# Mutating a minibinder against chemosensory protein A 86a

Target, chemosensory protein A 86a from the melanogaster group: MLKYTVLVLLIGIPKLLLQAQMSYEAIFVSVTSEENSKPFDLSNLRLIGRERILNGTFEILEDLDDEHFQISVEIYTNPARDGNYKLLPMSVPRQGVCTFFKKYGFYFRDCIKNGINTDLFLNTTSCLFPKGHYYLKNVTINVQNWPKIMQRGLCRHIAFFYKNNVPMGSYNLTSSIEDRAPNFNLRPL

Starting design, a 67-residue minibinder: MSEEARDAIEMFVPFAPEGDEERSEKTYKMLLEQLKEYGVDVSDDEILDYILEIGGEEHAEAFLRAL

In silico complex, binder last:
Amino acid sequence: MLKYTVLVLLIGIPKLLLQAQMSYEAIFVSVTSEENSKPFDLSNLRLIGRERILNGTFEILEDLDDEHFQISVEIYTNPARDGNYKLLPMSVPRQGVCTFFKKYGFYFRDCIKNGINTDLFLNTTSCLFPKGHYYLKNVTINVQNWPKIMQRGLCRHIAFFYKNNVPMGSYNLTSSIEDRAPNFNLRPL
Amino acid sequence: MSEEARDAIEMFVPFAPEGDEERSEKTYKMLLEQLKEYGVDVSDDEILDYILEIGGEEHAEAFLRAL
């Protein structure tokens, strides 16, 4: 009897672990900004080590709300990794910053958790990003909520920020989308 | 419809730019090319129905133009 119980548990655990793994990973290559960009100051953020961990401090220079602040995003790809970036038809059209984080936040929410990776706290009743100094700690890209099918290569997201529809700055995130190692990592928990 | 097809559609719909007919059409052409490249078994009608459900009429019309 005990042998059958142990066997059933062992069979079940590996299947659950395999279902959680993506065939690819995403790694930070660079996080940069246009000179004098607002509403963020990212100048004290660093990519650290071979794992490219995003770490340091950032500033929000004024209270960000949906009424006054907008964001748009353009997406470029370089699948050949040869410096030839191509603009994708996919984009995020200009919209309020709070509307943007409500709609797209699930792509990065698990990388940047309050009390673990940051001290930035959002008001749950209204979306407001308060002016202040904040930290980022141990931030890596988590693709768990990303599609199972993803083009490999370099990917560049350029976020443009607006105050009352007037451009105030831009921020450039470059990442590398890479195949995960072919052997399954069936580690005991 | 398969989980792979659903996941792909759910990724593309938010990034098909509303109010831009040319880019939204091209975005759905890219979805179709990606589904074909990876051998995802899904019909155009299944894709259309799901796009309409999660994205609404503007997105469904963009997908129809991409066919």

The site centres on two target loops, L87 to P93 and W146 to R152, along with strand residues E74 and I75 and helix residues K103, Y104 and Y107. From the binder's first helix, F15 rests among target I75, M90, V92, Y104 and Y107. From its second, R23, K26, T27 and M30 line the loop around target P89, while Q34 and Y38 meet target I149.

All structures and outcomes here are computed, and none has been checked by experiment. Every mutation is in the binder, and each variant is built on and compared with the best design so far.

## Variant 1: F12Y and Q34L

Q: What do F12Y and Q34L do to the starting design?

A: They are predicted to stabilize the complex, and both are carried forward. Tyrosine lies against target M90 as phenylalanine did, and leucine gives target I149 a nonpolar neighbour in place of an amide. Binder A8 and M11 gain contact with target I149 and M150 respectively, and binder Y38 hydrogen bonds to the M150 backbone. A snugger hydrophobic patch is plausible, though neither mutation is tested alone.

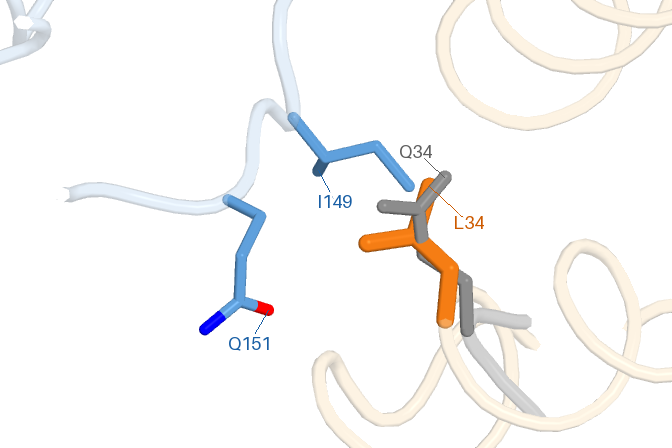
Q34L beside target I149 and Q151, with the old side chain gray, the new one orange and target residues blue. Dashes in these pictures mark polar contacts in a single prediction; the description keeps to bonds found in a majority of the models.

## Variant 2: Y38E

Q: How does Y38E, in the second helix, fare?

A: It is predicted to weaken binding and is dropped. Glutamate still reaches target I149 but lacks tyrosine's hydrogen bond to the M150 backbone. Binder D7, A8 and M11 also lose contacts along that loop, suggesting that a charged side chain replaces the ring poorly on this greasy surface.

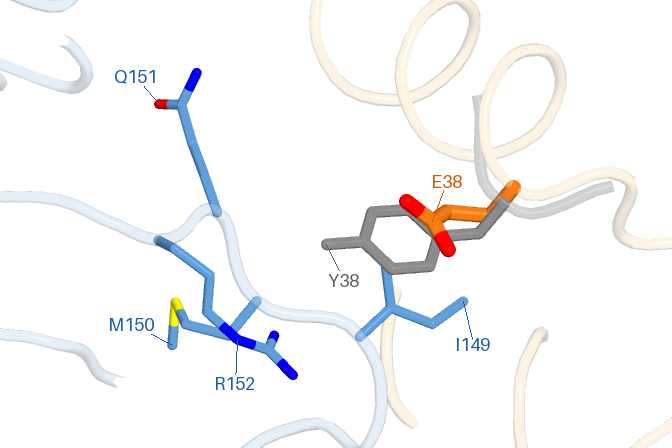
Y38E with target I149, M150, Q151 and R152.

## Variant 3: R23K

Q: What happens with R23K, which exchanges one positive residue for another?

A: The variant is predicted to bind more weakly, so arginine stays. R23 forms a salt bridge with target E74 and hydrogen bonds to the backbone of L88, P89 and M90. Lysine merely leans on P89, and binder T27 loses its bond to that residue's backbone. Charge alone seems insufficient: arginine's broad guanidinium group can serve several acceptors at once.

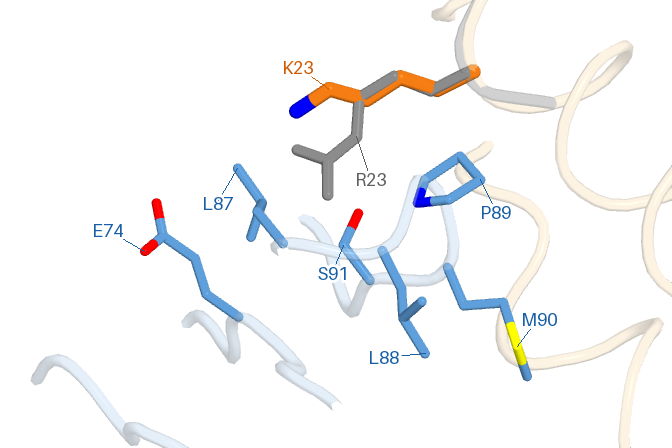
R23K with target E74 and L87 to S91.

## Variant 4: E4A, P17R and L35R

Q: What follows from combining E4A, P17R and L35R?

A: The variant is far less likely to bind, by the model, and is discarded. It has no reliable placement on the target. Beforehand, binder E4 lies against target K148, while binder P17 and L35 only graze the site. Removing an acid near a lysine, freeing a proline-stiffened loop or charging a hydrophobic position could each contribute.

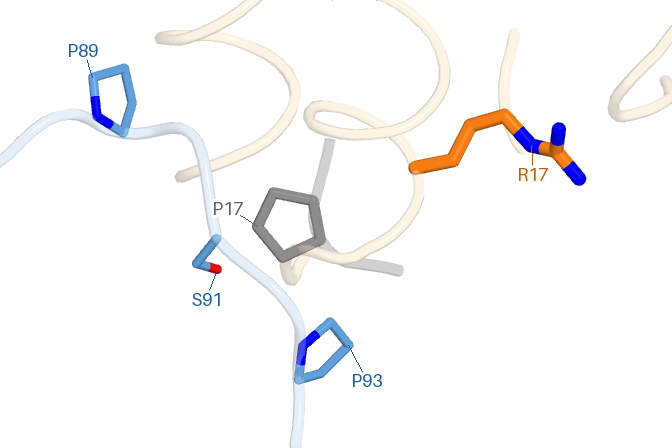
P17R near target P89, S91 and P93, with the variant laid onto the earlier design's pose.

## Variant 5: K26E, M30R and L35M

Q: How does the second helix take K26E, M30R and L35M?

A: The set is predicted to destabilize the complex greatly and is not kept. Glutamate still touches target P89. Arginine retains methionine's contacts with target L88, P89 and M90 and adds a hydrogen bond to Q151, while position 35 loses its faint touch on target I149. These contacts do not explain so large a loss, although burying arginine's charge may be costly.

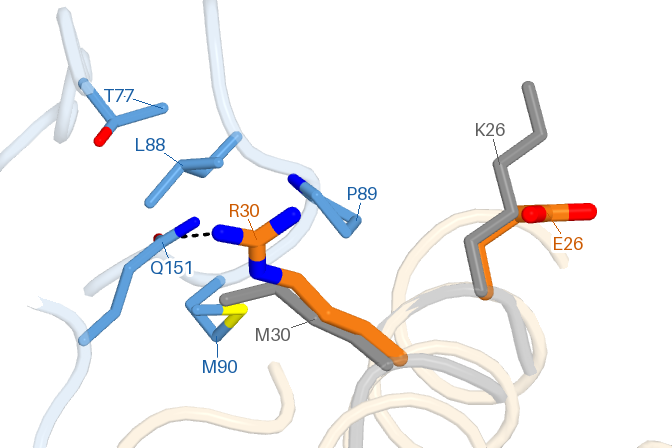
M30R and K26E with target T77, L88, P89, M90 and Q151.

## Variant 6: M11F, Y12K and E37R

Q: Where do M11F, Y12K and E37R leave the design?

A: Predicted binding is much weaker, and all are rejected. The model finds no convincing pose. Before mutation, binder M11 fits against target Y107, P147 and M150, binder Y12 covers target M90, and binder E37 has no lasting contact. Lysine may be a poor partner for M90, but the effects cannot be separated.

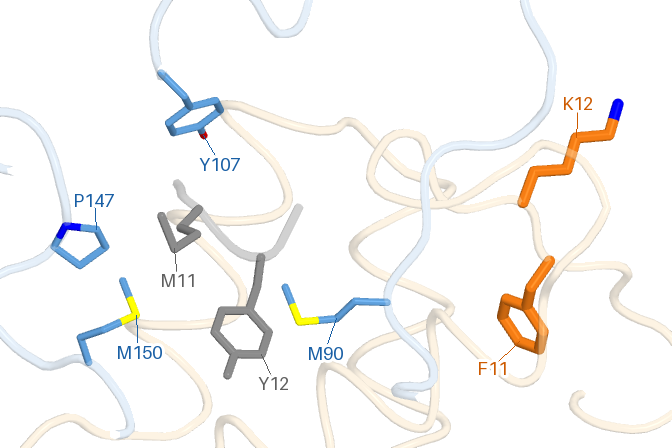
M11F and Y12K near target M90, Y107, P147 and M150, with the variant laid onto the earlier design's pose.

## Variant 7: D7E, K26A and Y38F

Q: What is the effect of D7E, K26A and Y38F?

A: This variant is predicted to bind more tightly and becomes the best design so far. Glutamate, a carbon longer than aspartate, keeps the contact with target P147 and adds a salt bridge and a hydrogen bond to K148, the latter to its backbone. Alanine still meets target P89. Phenylalanine gives up the hydrogen bond to target M150 but nestles against both I149 and M150, hinting that the ring matters more than the hydroxyl. The credit belongs to the set.

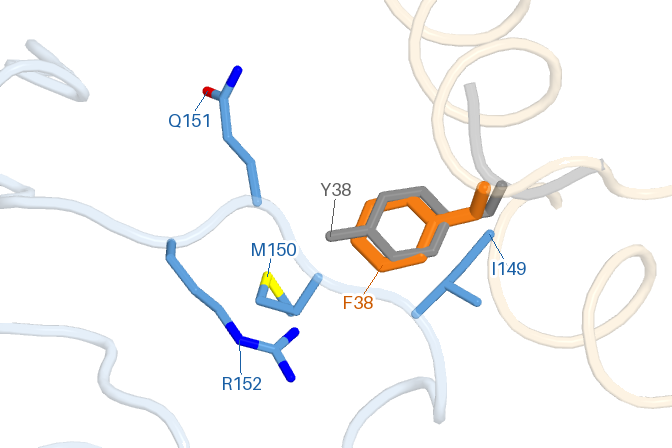
Y38F with target I149, M150, Q151 and R152.

## Variant 8: E7D and M11W

Q: How do E7D and M11W affect the first helix's fit?

A: Predicted binding is about the same, so neither is adopted. Aspartate loses the links to target K148. Tryptophan keeps methionine's partners, reaches target W146 and hydrogen bonds through its backbone to target Y107. Binder P17 and V40 also gain contacts, with target P93 and I149 respectively. The gains and losses may cancel.

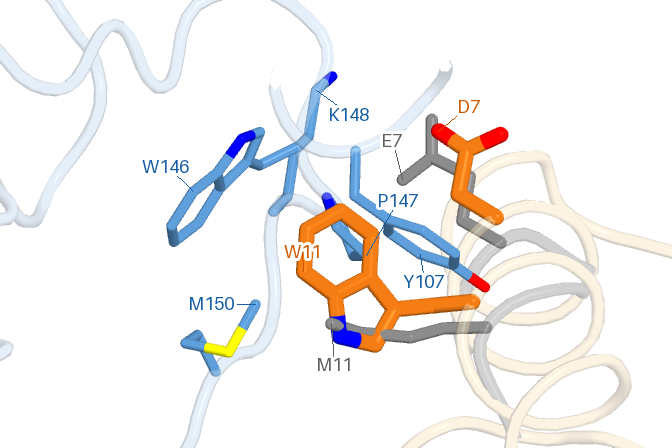
M11W and E7D with target Y107, W146, P147, K148 and M150.

## Variant 9: E7D, L34Q and F38Y

Q: What comes of returning to starting residues with E7D, L34Q and F38Y?

A: The reversions are predicted to weaken binding and are set aside. Aspartate holds the salt bridge to target K148 here but loses the bond to its backbone. Glutamine only brushes target I149 and Q151. Tyrosine trades packing on target M150 for a hydrogen bond, and binder M11 loses M150 too. Thinner hydrophobic coverage of this loop is a possible cause.

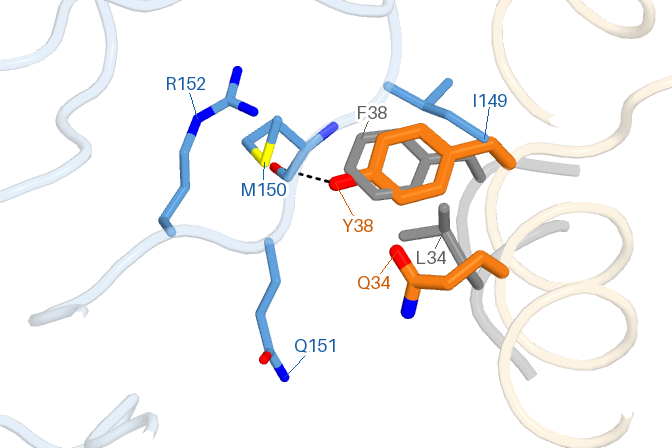
F38Y and L34Q with target I149, M150, Q151 and R152.

## Variant 10: E4R and L34S

Q: How does the complex respond to E4R and L34S?

A: The pair is predicted to destabilize it severely and goes no further. Binder E4 lies against target K148 and I149, and binder L34 against I149, but neither replacement keeps a steady contact. The binder shifts, and its E7 and A8 lose contacts with the same loop. Arginine may repel K148, and serine is probably too small and polar to cover I149.

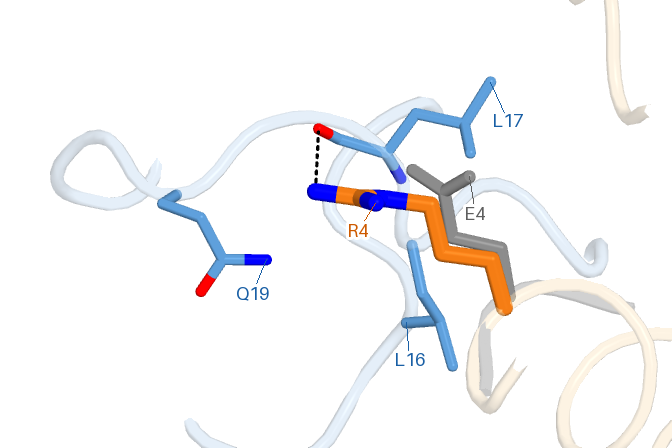
E4R near target L16, L17 and Q19, with the old binder laid onto the new pose.

## Variant 11: F38Q

Q: What does F38Q do on its own?

A: It makes the design less likely to bind, by the model, and phenylalanine remains. Glutamine touches target I149 but not M150, and binder A8 loses I149. Since both glutamate and neutral glutamine fall short here, the missing ring is a likelier explanation than charge alone.

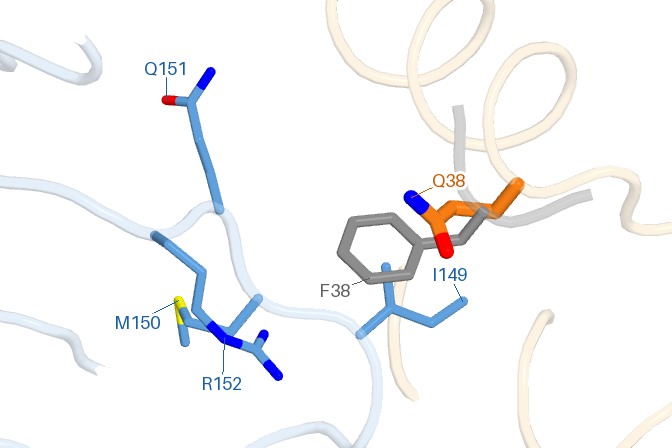
F38Q with target I149, M150, Q151 and R152.

## Variant 12: R23H, L34I and E37D

Q: How do R23H, L34I and E37D perform together?

A: They are predicted to weaken binding sharply and are abandoned. No dependable pose emerges. Isoleucine preserves the nonpolar character facing target I149, and binder E37 only skims target Q151 to begin with. Suspicion therefore falls on histidine, which is shorter than arginine and mostly uncharged, a poor match for target E74 and the nearby loop backbone.

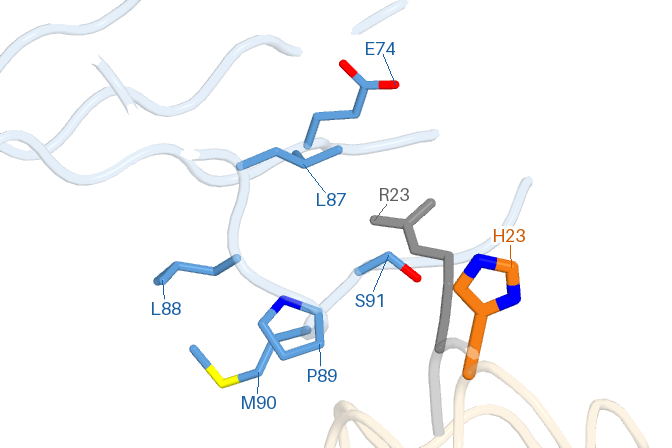
R23H with target E74 and L87 to S91.

## Variant 13: E10D, R23L and F38V

Q: What results from E10D, R23L and F38V?

A: By the model, binding becomes far less likely, and the variant is not retained. Its position on the target is uncertain. Binder E10 has only a glancing contact with target Y107, so the other mutations look more consequential. Leucine cannot supply arginine's salt bridge or side-chain hydrogen bonds, and valine offers target I149 and M150 much less surface than a ring.

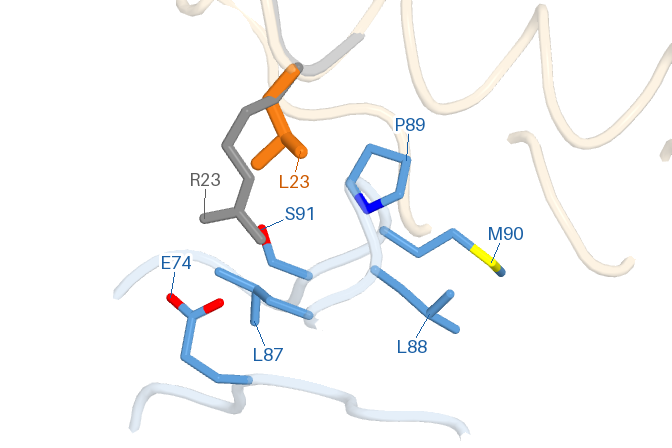
R23L near target E74 and L87 to S91, with the variant laid onto the earlier design's pose.

## Variant 14: M30V

Q: What difference does M30V make?

A: Predicted stability is essentially unchanged, and methionine stays. Valine keeps target P89 and M90 but no longer reaches L88, and binder R23 loses its bond to the M90 backbone. A smaller nonpolar side chain apparently covers enough of this loop.

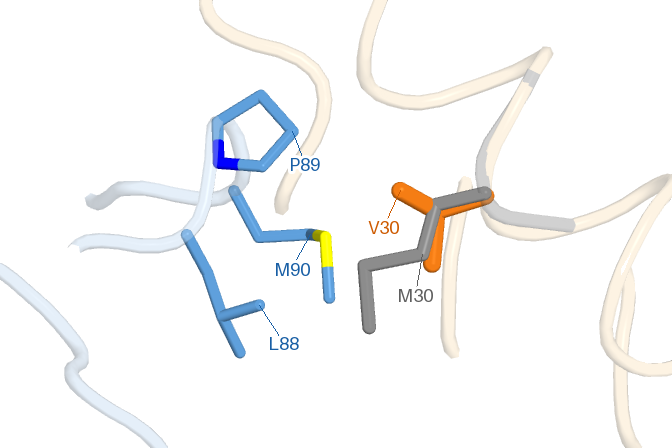
M30V with target L88, P89 and M90.

## Variant 15: P17Y and R23H

Q: How does the design fare with P17Y and R23H?

A: It is predicted to bind far more weakly, so both are dropped. The model cannot place it with confidence. Binder P17 only grazes target P89 and S91, though it may shape the binder's own loop. Losing arginine's bonds to target E74 and the L88 to M90 backbone is the more evident suspect, since every replacement at position 23 accompanies a predicted loss.

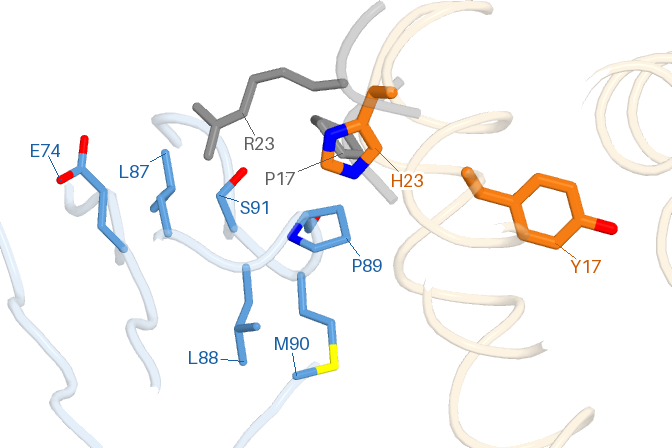
R23H and P17Y with target E74 and L87 to S91.

## Variant 16: L34I

Q: What happens when L34I is made alone?

A: It leaves predicted binding about level, and leucine is retained. Isoleucine still sits against target I149 and adds Q151, while binder V40 also reaches I149. Either branched hydrophobic residue seems to suit, which suggests L34I is not the main problem in variant 12.

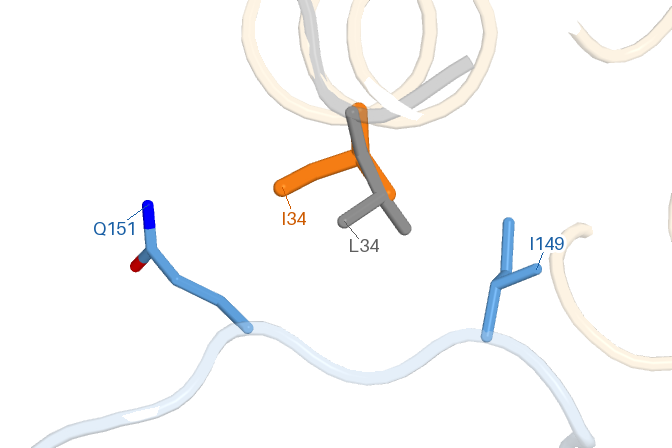
L34I with target I149 and Q151.

## Variant 17: Y12F and M30Q

Q: What do Y12F and M30Q do at the loop around target M90?

A: They are predicted to destabilize the complex and are not carried forward. Phenylalanine meets target M90 just as tyrosine does, but glutamine keeps only P89, giving up L88 and M90. Given that valine is tolerated at position 30, polarity there may be the trouble, though Y12F could contribute.

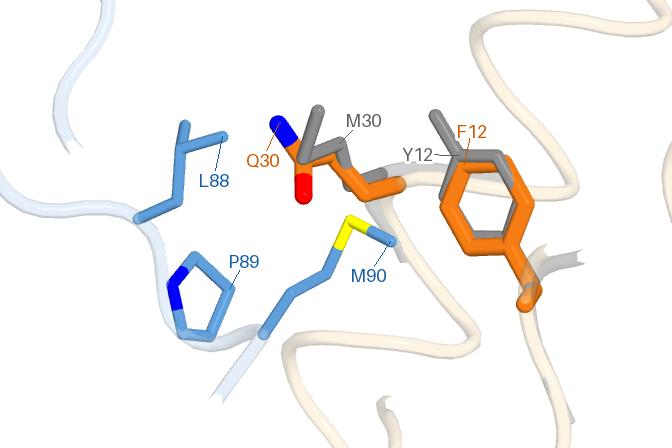
M30Q and Y12F with target L88, P89 and M90.

## Variant 18: P14D

Q: What is the outcome of P14D, in the first helix?

A: It is predicted to strengthen binding and is kept. The backbone hydrogen bond to target Y104 survives. Proline's packing on Y104 gives way to aspartate's packing and hydrogen bond with target Y107. A carboxylate is a good acceptor for a tyrosine hydroxyl, and removing proline may also relax the helix.

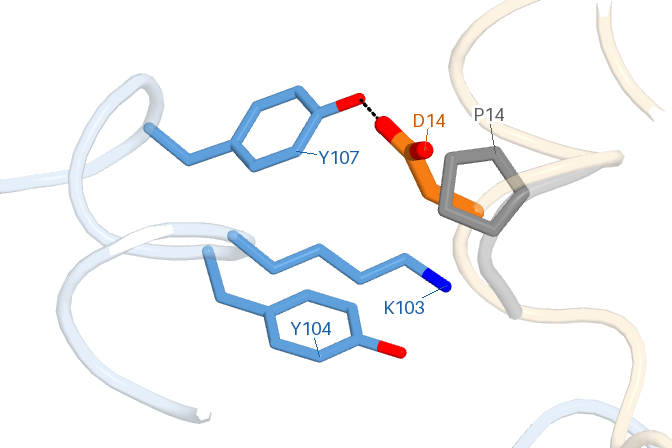
P14D with target K103, Y104 and Y107.

## The final design

The best design overall is variant 18, which carries D7E, F12Y, P14D, K26A, Q34L and Y38F. It is predicted to bind much more tightly than the starting design, and the model is confident in its interface.

Final sequence: MSEEAREAIEMYVDFAPEGDEERSEATYKMLLELLKEFGVDVSDDEILDYILEIGGEEHAEAFLRAL

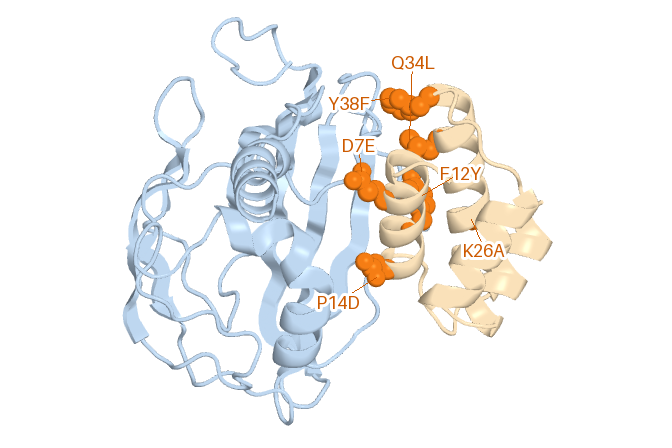
The whole final complex, with the target pale blue, the binder pale orange and side chains that differ from the start as orange spheres.

## What this target wants from a binder

At target L88 to M90, the predictions favor arginine at binder position 23, bonding to the loop backbone and to E74. Around it they favor nonpolar cover: methionine or valine at 30 and an aromatic ring at 12, with alanine acceptable at 26. Binder F15 and T27 also hold this region in the model, but are never varied.

At target P147 to M150, the predictions favor leucine or isoleucine at binder position 34, an aromatic ring at 38 and a large hydrophobic residue at 11. Acidic residues at binder positions 3, 4 and 7 complement target K148, with glutamate at 7 also reaching its backbone. Beside target Y104 and Y107, aspartate at binder position 14 is preferred to proline.

The predictions argue against replacing R23, even with lysine, and against glutamate or glutamine at 38. On less direct evidence, from combined mutations, they also discourage polar or charged side chains at 30 and 34, and positive charge at 4 or 12.